The target is an ADP-ribosylation/crystallin J1 protein. Its binding site is built largely from loops, with aromatic side chains and prolines lying beside acidic residues.

Target sequence: MSSQPATTTLWRPTGPKELDLVRQSGWHAWPPRLPEQPIFYPVLNEDYAIRIARDWNVKHDGAGFVTRFEVESEFLSRYPVQQVGGRTILELWVPAEELDEFNAHIVGEIRLTHEFSHREAPVPEGEGPVAGEPAAGAPHT

The starting binder, an antibody Fv: VH: EVQLVESGGGLIQPGGSLRLSCAASGFTVSSYVMSWVRQAPGKGLEWVSVIFTRGTIYYADSVKGRFTISRDNSKNTLYLQMSSLRAEDTAVYYCARISHSGFAYWGQGTMVTVSS VL: DIQMTQSPFTLSASVGDRVTITCRASQSVGILLNWYQQKPGKAPKLLIYAIDNLASGVPSRFSGSESGTDFTLTISSLQPEDFATYYCQQLFSFPFTFGQGTKVEIK

Here is the predicted structure of the unmutated complex.
Amino acid sequence: MSSQPATTTLWRPTGPKELDLVRQSGWHAWPPRLPEQPIFYPVLNEDYAIRIARDWNVKHDGAGFVTRFEVESEFLSRYPVQQVGGRTILELWVPAEELDEFNAHIVGEIRLTHEFSHREAPVPEGEGPVAGEPAAGAPHT
Amino acid sequence: EVQLVESGGGLIQPGGSLRLSCAASGFTVSSYVMSWVRQAPGKGLEWVSVIFTRGTIYYADSVKGRFTISRDNSKNTLYLQMSSLRAEDTAVYYCARISHSGFAYWGQGTMVTVSS
Amino acid sequence: DIQMTQSPFTLSASVGDRVTITCRASQSVGILLNWYQQKPGKAPKLLIYAIDNLASGVPSRFSGSESGTDFTLTISSLQPEDFATYYCQQLFSFPFTFGQGTKVEIK
Repeated sequence: MSSQPATTTLWRPTGPKELDLVRQSGWHAWPPRLPEQPIFYPVLNEDYAIRIARDWNVKHDGAGFVTRFEVESEFLSRYPVQQVGGRTILELWVPAEELDEFNAHIVGEIRLTHEFSHREAPVPEGEGPVAGEPAAGAPHT
Repeated sequence: EVQLVESGGGLIQPGGSLRLSCAASGFTVSSYVMSWVRQAPGKGLEWVSVIFTRGTIYYADSVKGRFTISRDNSKNTLYLQMSSLRAEDTAVYYCARISHSGFAYWGQGTMVTVSS
Repeated sequence: DIQMTQSPFTLSASVGDRVTITCRASQSVGILLNWYQQKPGKAPKLLIYAIDNLASGVPSRFSGSESGTDFTLTISSLQPEDFATYYCQQLFSFPFTFGQGTKVEIK
């Protein structure tokens, strides 16, 4: 039997600017931290990433994106990971000085899995949106 | 059960040195992000320092060069070595374990008074 | 440094009141905004993390919200055990800064 190193799936909600830097890396690396944002926060729960991208990133950045990537599980075992009792929110704290090493343990490409936009420029009624536009539960609530 | 117990506080003259200890139980100190936070009497909370599991350390500007955060895995204890103490360092000092959800576990605090 | 400015500094309220405390960040803190409760002689207790997530064991009468760099802690129906001092905190940038606190007192 041939085995590959075990990996753990992580997600990160992000805005257009950071996503563009990830794209420029060839989808291989998260960008260096700015002095005012010295900690990289990936998450272990897709639903939480979706909520942030849909609700926060759209509101503040105009668009929100969810990315998914795999990291070698043995490497991740050295970061504090808390099971917070049924809470879906976690928790890697990767300070700027550790980010280059973190990126080196990403397996494969960082993948864009969800995209949300501020769909609501006020549109006069009568411009029927395509079926499935999410009026109810929209990020603006 | 996670517990954090600070000790080593006391009265010290300006310019003096003091080492605070934070004994941890229910978890391994080196496996978590650990921090010191202080609160001057009647005042708000002020973050002091953090040590990450892989050894990366940050300090508040007000204590840089005077305070050193460290840990001793054999004693499961976090330390804050304070030197060149000033009156404005007078505070209750808390140790805390932090995660993505903030400062969720705190000790009871130990009082440091810097007075002539 | 990111300044966290709370208002009001002191708030008088009665049991059952809806209480709102605000916290303004001097610049964006992303979602990395927490709320703590502190009673005299005790360590702070985490109430809310990442703007609107209740910490374990925190009653549902507590909630958090945001508008840009303004953040709000709401207690929907104040209880006797809620008279305390409340702090916001950002975890976006070093130094991690707290607001100056809002003391909620019995009217």

Binder residues carry the prefix H: (heavy chain) or L: (light chain), target residues carry none, and numbering is sequential along each chain. At the start, H:F52 and L:F96 rest against I39 and W93, while the polar side chains of CDR-H2 reach E98 and E101. All structures and effects here come from computed predictions, with nothing measured.

## Variant 1: H:S31->G

H:S31->G is predicted to be neutral and is not kept. Serine and glycine alike only graze P80 from CDR-H1, so the hydroxyl appears to contribute little. Elsewhere, L:F96 lets go of W93 at no evident cost.

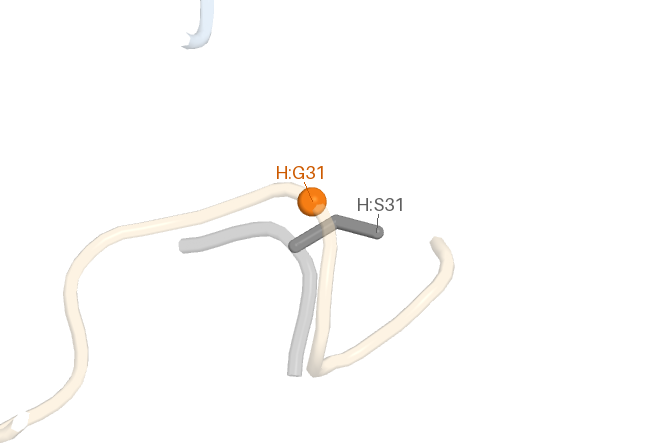
H:S31->G, with the old side chain gray and the new one orange; target residues, blue in the close-ups, are too distant to appear here. Each close-up shows one of several predicted models, with close polar atoms joined by dashes; the text counts only contacts that most of the models share.

## Variant 2: H:S101->Y

With H:S101->Y, the modelled interaction is essentially unchanged, and serine stays. This CDR-H3 residue has no steady partner, whereas tyrosine reaches Y41 and Y48. H:Y32 meanwhile loses Q82, which may offset the gain.

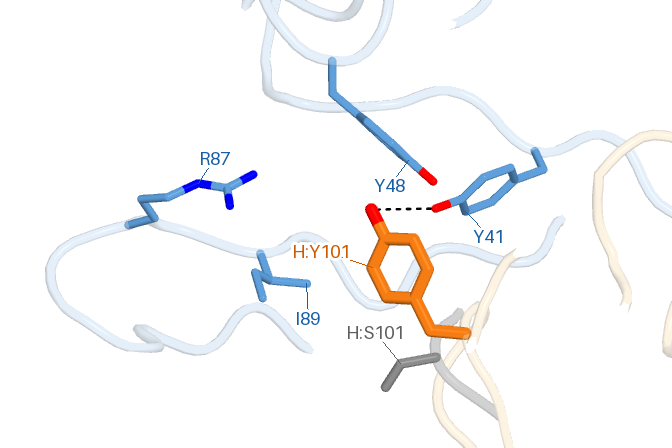
H:S101->Y beside target Y41, Y48, R87 and I89.

## Variant 3: H:T53->M

H:T53->M is predicted to be harmful. In CDR-H2, threonine hydrogen-bonds to the R78 backbone and leans on P80. Methionine is longer and has no hydroxyl, a plausible cause, although the variant cannot be placed reliably on the target.

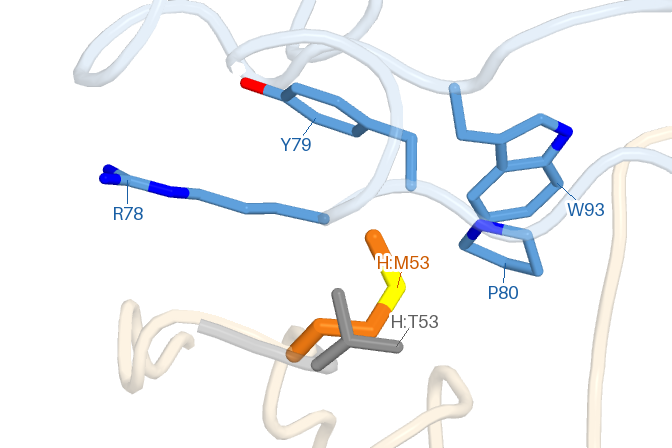
H:T53->M with target R78, Y79, P80 and W93.

## Variant 4: H:F52->N/H:H100->Y/L:F94->V

H:F52->N/H:H100->Y/L:F94->V is predicted to destabilize the complex greatly. In the running best, H:F52 covers I39, W93 and P95, L:F94 lies against P38 and I39, and H:H100 hydrogen-bonds to E91. The new binding geometry is uncertain. Removing both phenyl rings from a nonpolar patch is probably costly, but no single mutation can be blamed.

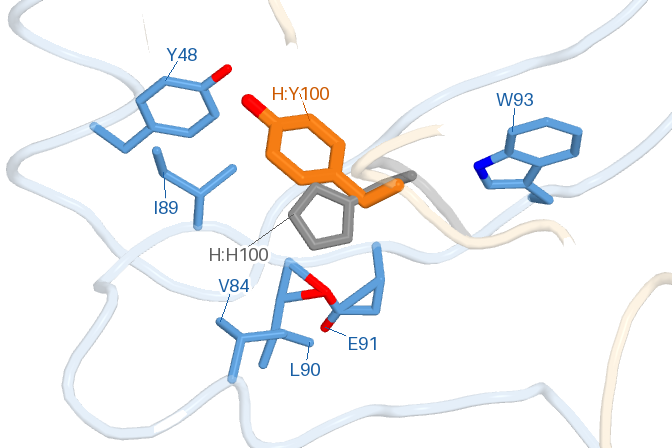
H:H100->Y laid onto the earlier pose, near target Y48, I89, E91 and W93.

## Variant 5: H:T56->P

The modelled interaction gets weaker with H:T56->P. Threonine touches P95 and E97 and hydrogen-bonds to E98. Proline cannot donate that bond and may distort CDR-H2, though no dependable pose is available to confirm it.

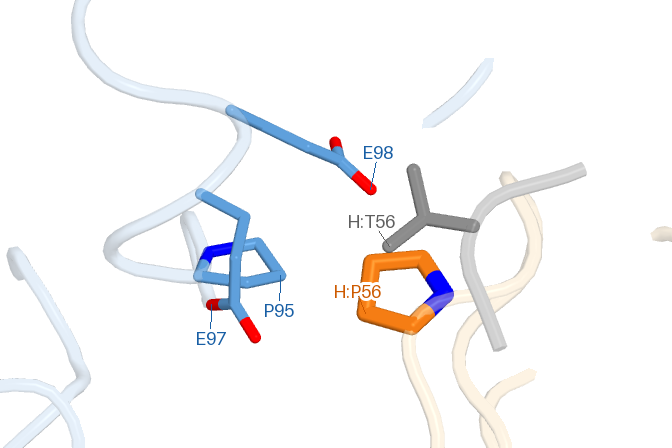
H:T56->P next to target P95, E97 and E98.

## Variant 6: H:S99->E

H:S99->E is predicted to be beneficial and replaces the starting design as the running best. Serine touches Q82 from CDR-H3, while glutamate has no persistent target contact. Direct contacts therefore do not explain the gain; charge or loop shape might.

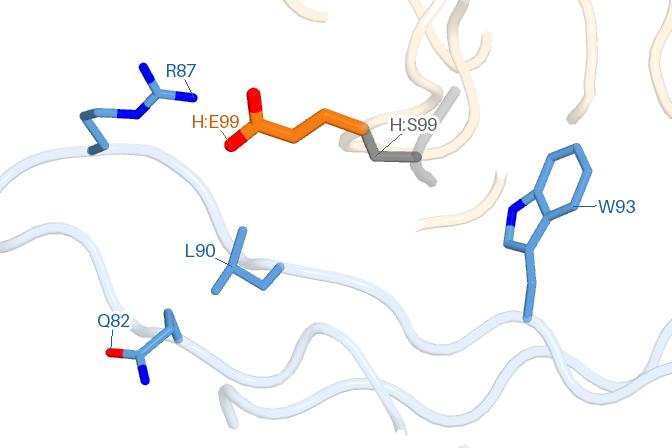
H:S99->E with target Q82, R87, L90 and W93.

## Variant 7: H:F52->Y

H:F52->Y is predicted to be strongly deleterious. Phenylalanine sits against I39, W93 and P95, and the tyrosine variant finds no convincing pose. Only a hydroxyl is added, suggesting a snug nonpolar site that lacks either the room or a hydrogen-bond partner for it.

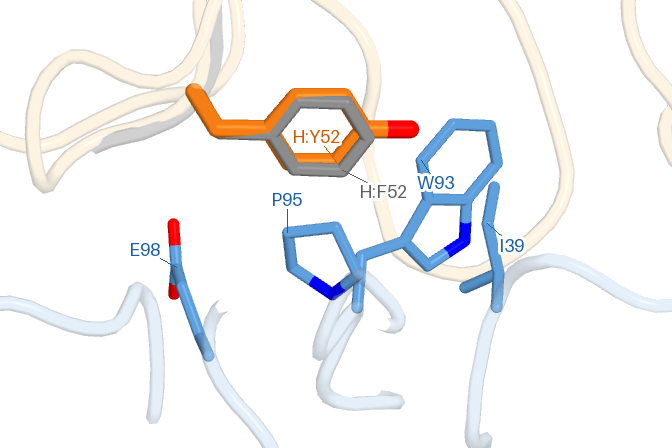
H:F52->Y laid onto the earlier pose, among target I39, W93, P95 and E98.

## Variant 8: H:V33->K

After H:V33->K, the modelled interaction gets much weaker. In the running best, this CDR-H1 valine contacts W93. The lysine variant's placement is unresolved, but a long, charged side chain would probably be expensive to strip of water here.

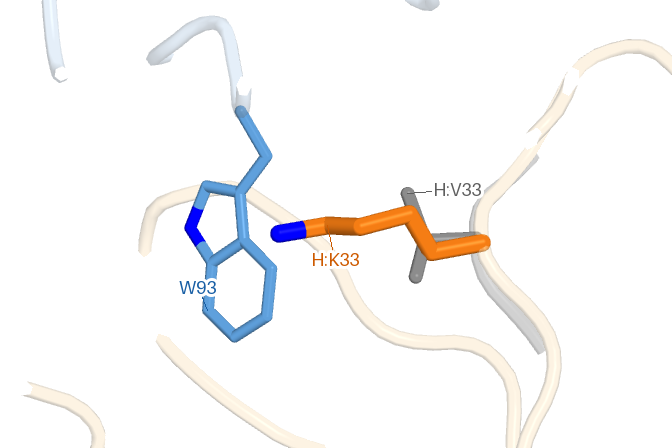
H:V33->K laid onto the earlier pose, beside target W93.

## Variant 9: H:S101->K

H:S101->K is predicted to destabilize the complex. With H:E99 present, serine hydrogen-bonds to E91 and W93 and rests against the tryptophan. Lysine trades all this for a salt bridge to E91, which apparently does not repay the loss.

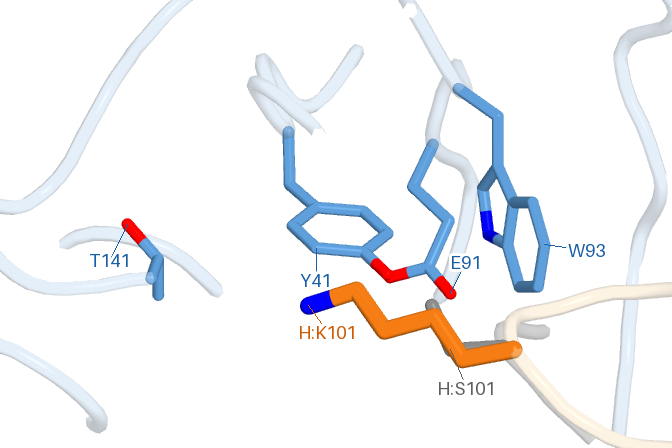
H:S101->K with target Y41, E91, W93 and T141.

## Variant 10: H:R54->K

H:R54->K is predicted to be harmful. Arginine lies along F75, Y79 and E98 and forms a salt bridge with E101. Lysine keeps the bridge and the E98 contact, but leaves the aromatic rings and approaches the positive R78. Poorer packing and repulsion may both contribute.

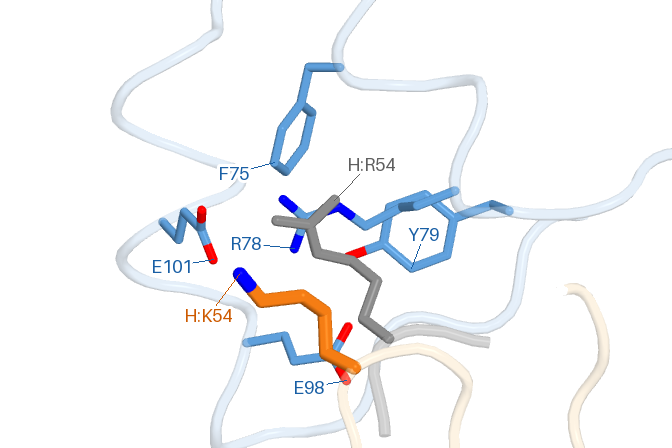
H:R54->K among target F75, R78, Y79, E98 and E101.

## Variant 11: H:S101->G

The modelled interaction gets stronger with H:S101->G, which joins H:E99 in the running best. Serine's bonds to E91 and W93 give way to a main-chain hydrogen bond with the L90 backbone, while H:H100 releases I89 and L90. Glycine's flexibility plausibly lets the loop's own backbone meet the target.

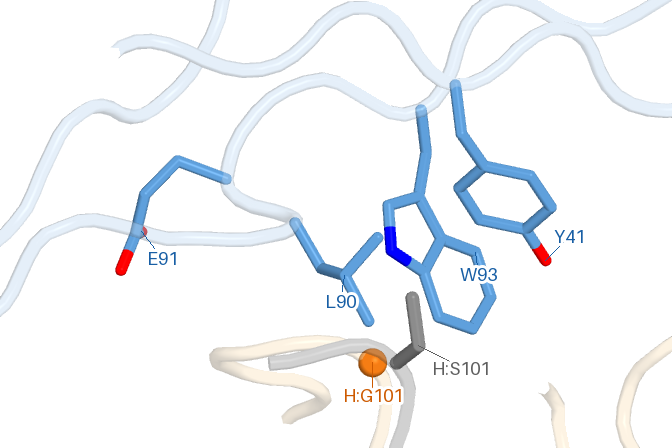
H:S101->G near target Y41, L90, E91 and W93.

## Variant 12: H:V33->I/H:T53->P/H:R54->G

H:V33->I/H:T53->P/H:R54->G is predicted to stabilize the complex, and all three mutations are carried forward. Isoleucine reaches W93, which valine no longer touches steadily. Proline gives up threonine's hydrogen bond but fits against R78 and P80. Glycine sacrifices arginine's packing and its salt bridge to E101, while removing a positive charge that now lies near R78.

The pose also shifts. The backbones of H:H100 and H:G101 bond to Q82, and H:T56 settles against E98; H:F52 and H:I98 leave W93, and L:I31 leaves I52. This variant alone cannot apportion the gain.

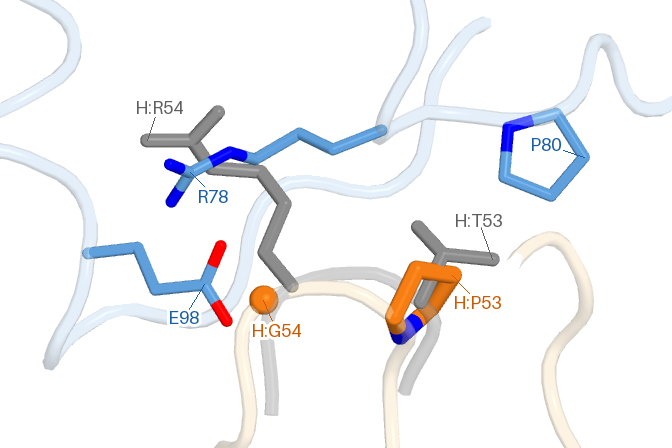
H:T53->P/H:R54->G near target R78, P80 and E98, with the old binder laid onto the new pose.

## Variant 13: H:G55->P/H:H100->Q/L:F94->H

H:G55->P/H:H100->Q/L:F94->H is predicted to be very harmful. Proline presses on E98, which glycine only brushes. Glutamine retains the backbone bond to Q82 but loses Q83, and L:H94 keeps P38 but loses I39. The binder moves, drawing H:F52 off I39 and costing H:T56 its packing on E97 and E98. New contacts with Q37, P38 and W93 evidently fall short, though the mutations' separate effects are unknown.

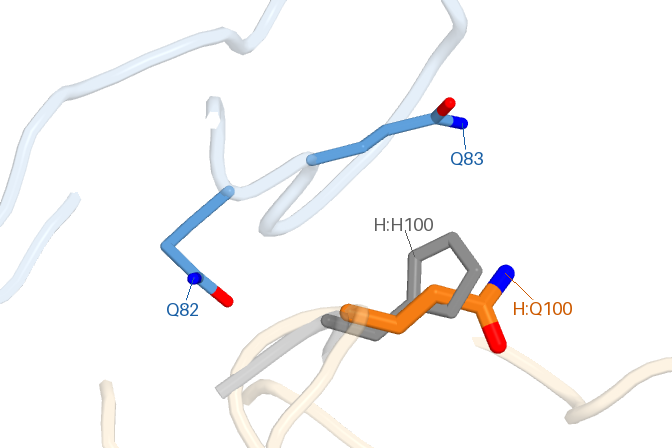
H:H100->Q beside target Q82 and Q83.

## Variant 14: H:P53->T

The reversion H:P53->T makes the modelled interaction much weaker. Threonine regains its bond to the R78 backbone and the light chain picks up E133, but H:Y32 loses P80 and H:F52 loses I39. This isolates proline as important in the present background, perhaps because its rigid ring helps position the nearby aromatic residues.

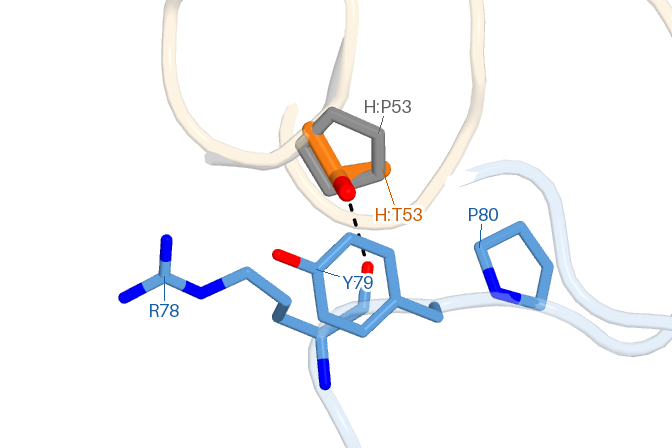
H:P53->T with target R78, Y79 and P80.

## Variant 15: H:E99->D

H:E99->D is predicted to be helpful and enters the running best. Glutamate only skims Q82, and aspartate is similarly slight in its contact with V81 and Q82. Next door, H:I98 regains W93 while H:H100 loses its bond to the Q83 backbone. The shorter acid may act indirectly, by adjusting CDR-H3.

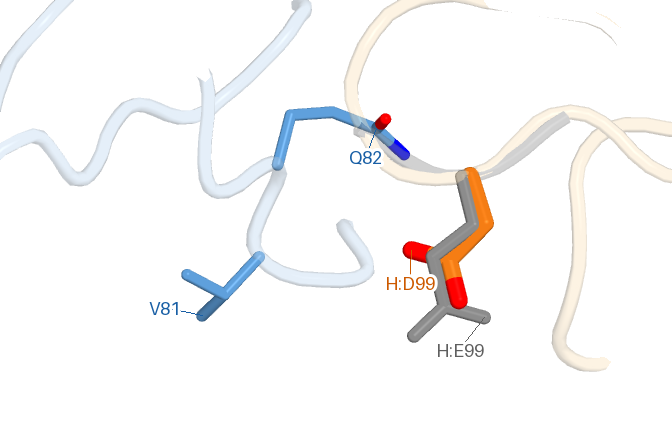
H:E99->D near target V81 and Q82.

## Variant 16: L:I31->N

L:I31->N is predicted to be harmless but brings no gain, so isoleucine stays. In CDR-L1, nonpolar contact with V84 and A136 is exchanged for contact with P134 and hydrogen bonds to the E133 and A135 backbones. L:L32 and L:F92 gain A135, while H:I98 loses W93. These changes appear to balance.

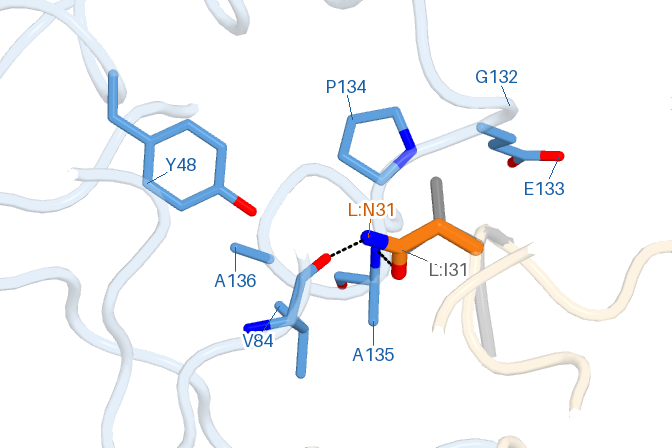
L:I31->N with target V84, E133, P134, A135 and A136.

## The resulting design

The best design overall is variant 15, which carries H:V33->I/H:T53->P/H:R54->G/H:S99->D/H:S101->G. Its modelled interaction is far stronger than the starting design's, and its interface is predicted with confidence.

Final sequence: VH: EVQLVESGGGLIQPGGSLRLSCAASGFTVSSYIMSWVRQAPGKGLEWVSVIFPGGTIYYADSVKGRFTISRDNSKNTLYLQMSSLRAEDTAVYYCARIDHGGFAYWGQGTMVTVSS VL: DIQMTQSPFTLSASVGDRVTITCRASQSVGILLNWYQQKPGKAPKLLIYAIDNLASGVPSRFSGSESGTDFTLTISSLQPEDFATYYCQQLFSFPFTFGQGTKVEIK

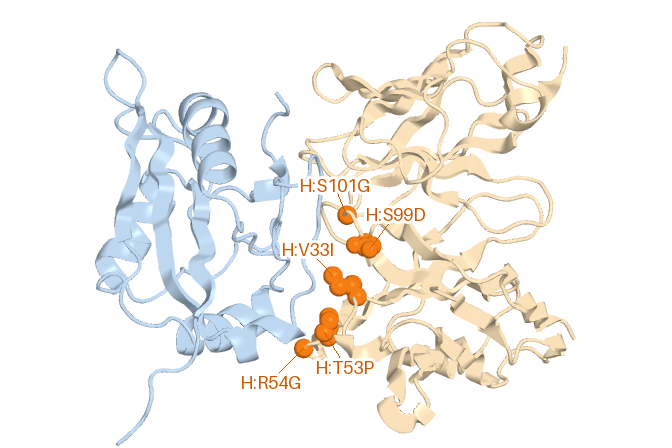
The final complex, with the target pale blue, the binder pale orange and the side chains that differ from the start as orange spheres.

## What the target wants

The predictions favor nonpolar side chains over P38, I39, W93 and P95. H:F52 covers I39 and P95, L:F94 meets P38, and H:I98, L:L32 and L:L91 gather around W93. Position H:33 suits valine or isoleucine. Tyrosine at H:52 and lysine at H:33 carry large predicted penalties, whereas the case for L:F94 rests on its contacts and on combined mutations.

In CDR-H2, the preferred arrangement sets proline at H:53 against R78 and P80, with glycine beside it, and keeps H:T56 and H:Y58 hydrogen-bonded to E98 and E97, respectively. Methionine at H:53, lysine at H:54 and proline at H:56 are disfavored. In CDR-H3, the predictions favor a short acid at H:99 and glycine at H:101, with the loop backbone bonding to Q82. Lysine at H:101 is best avoided despite its salt bridge: on this surface, close fit and loop shape appear to matter more than an added charge pair.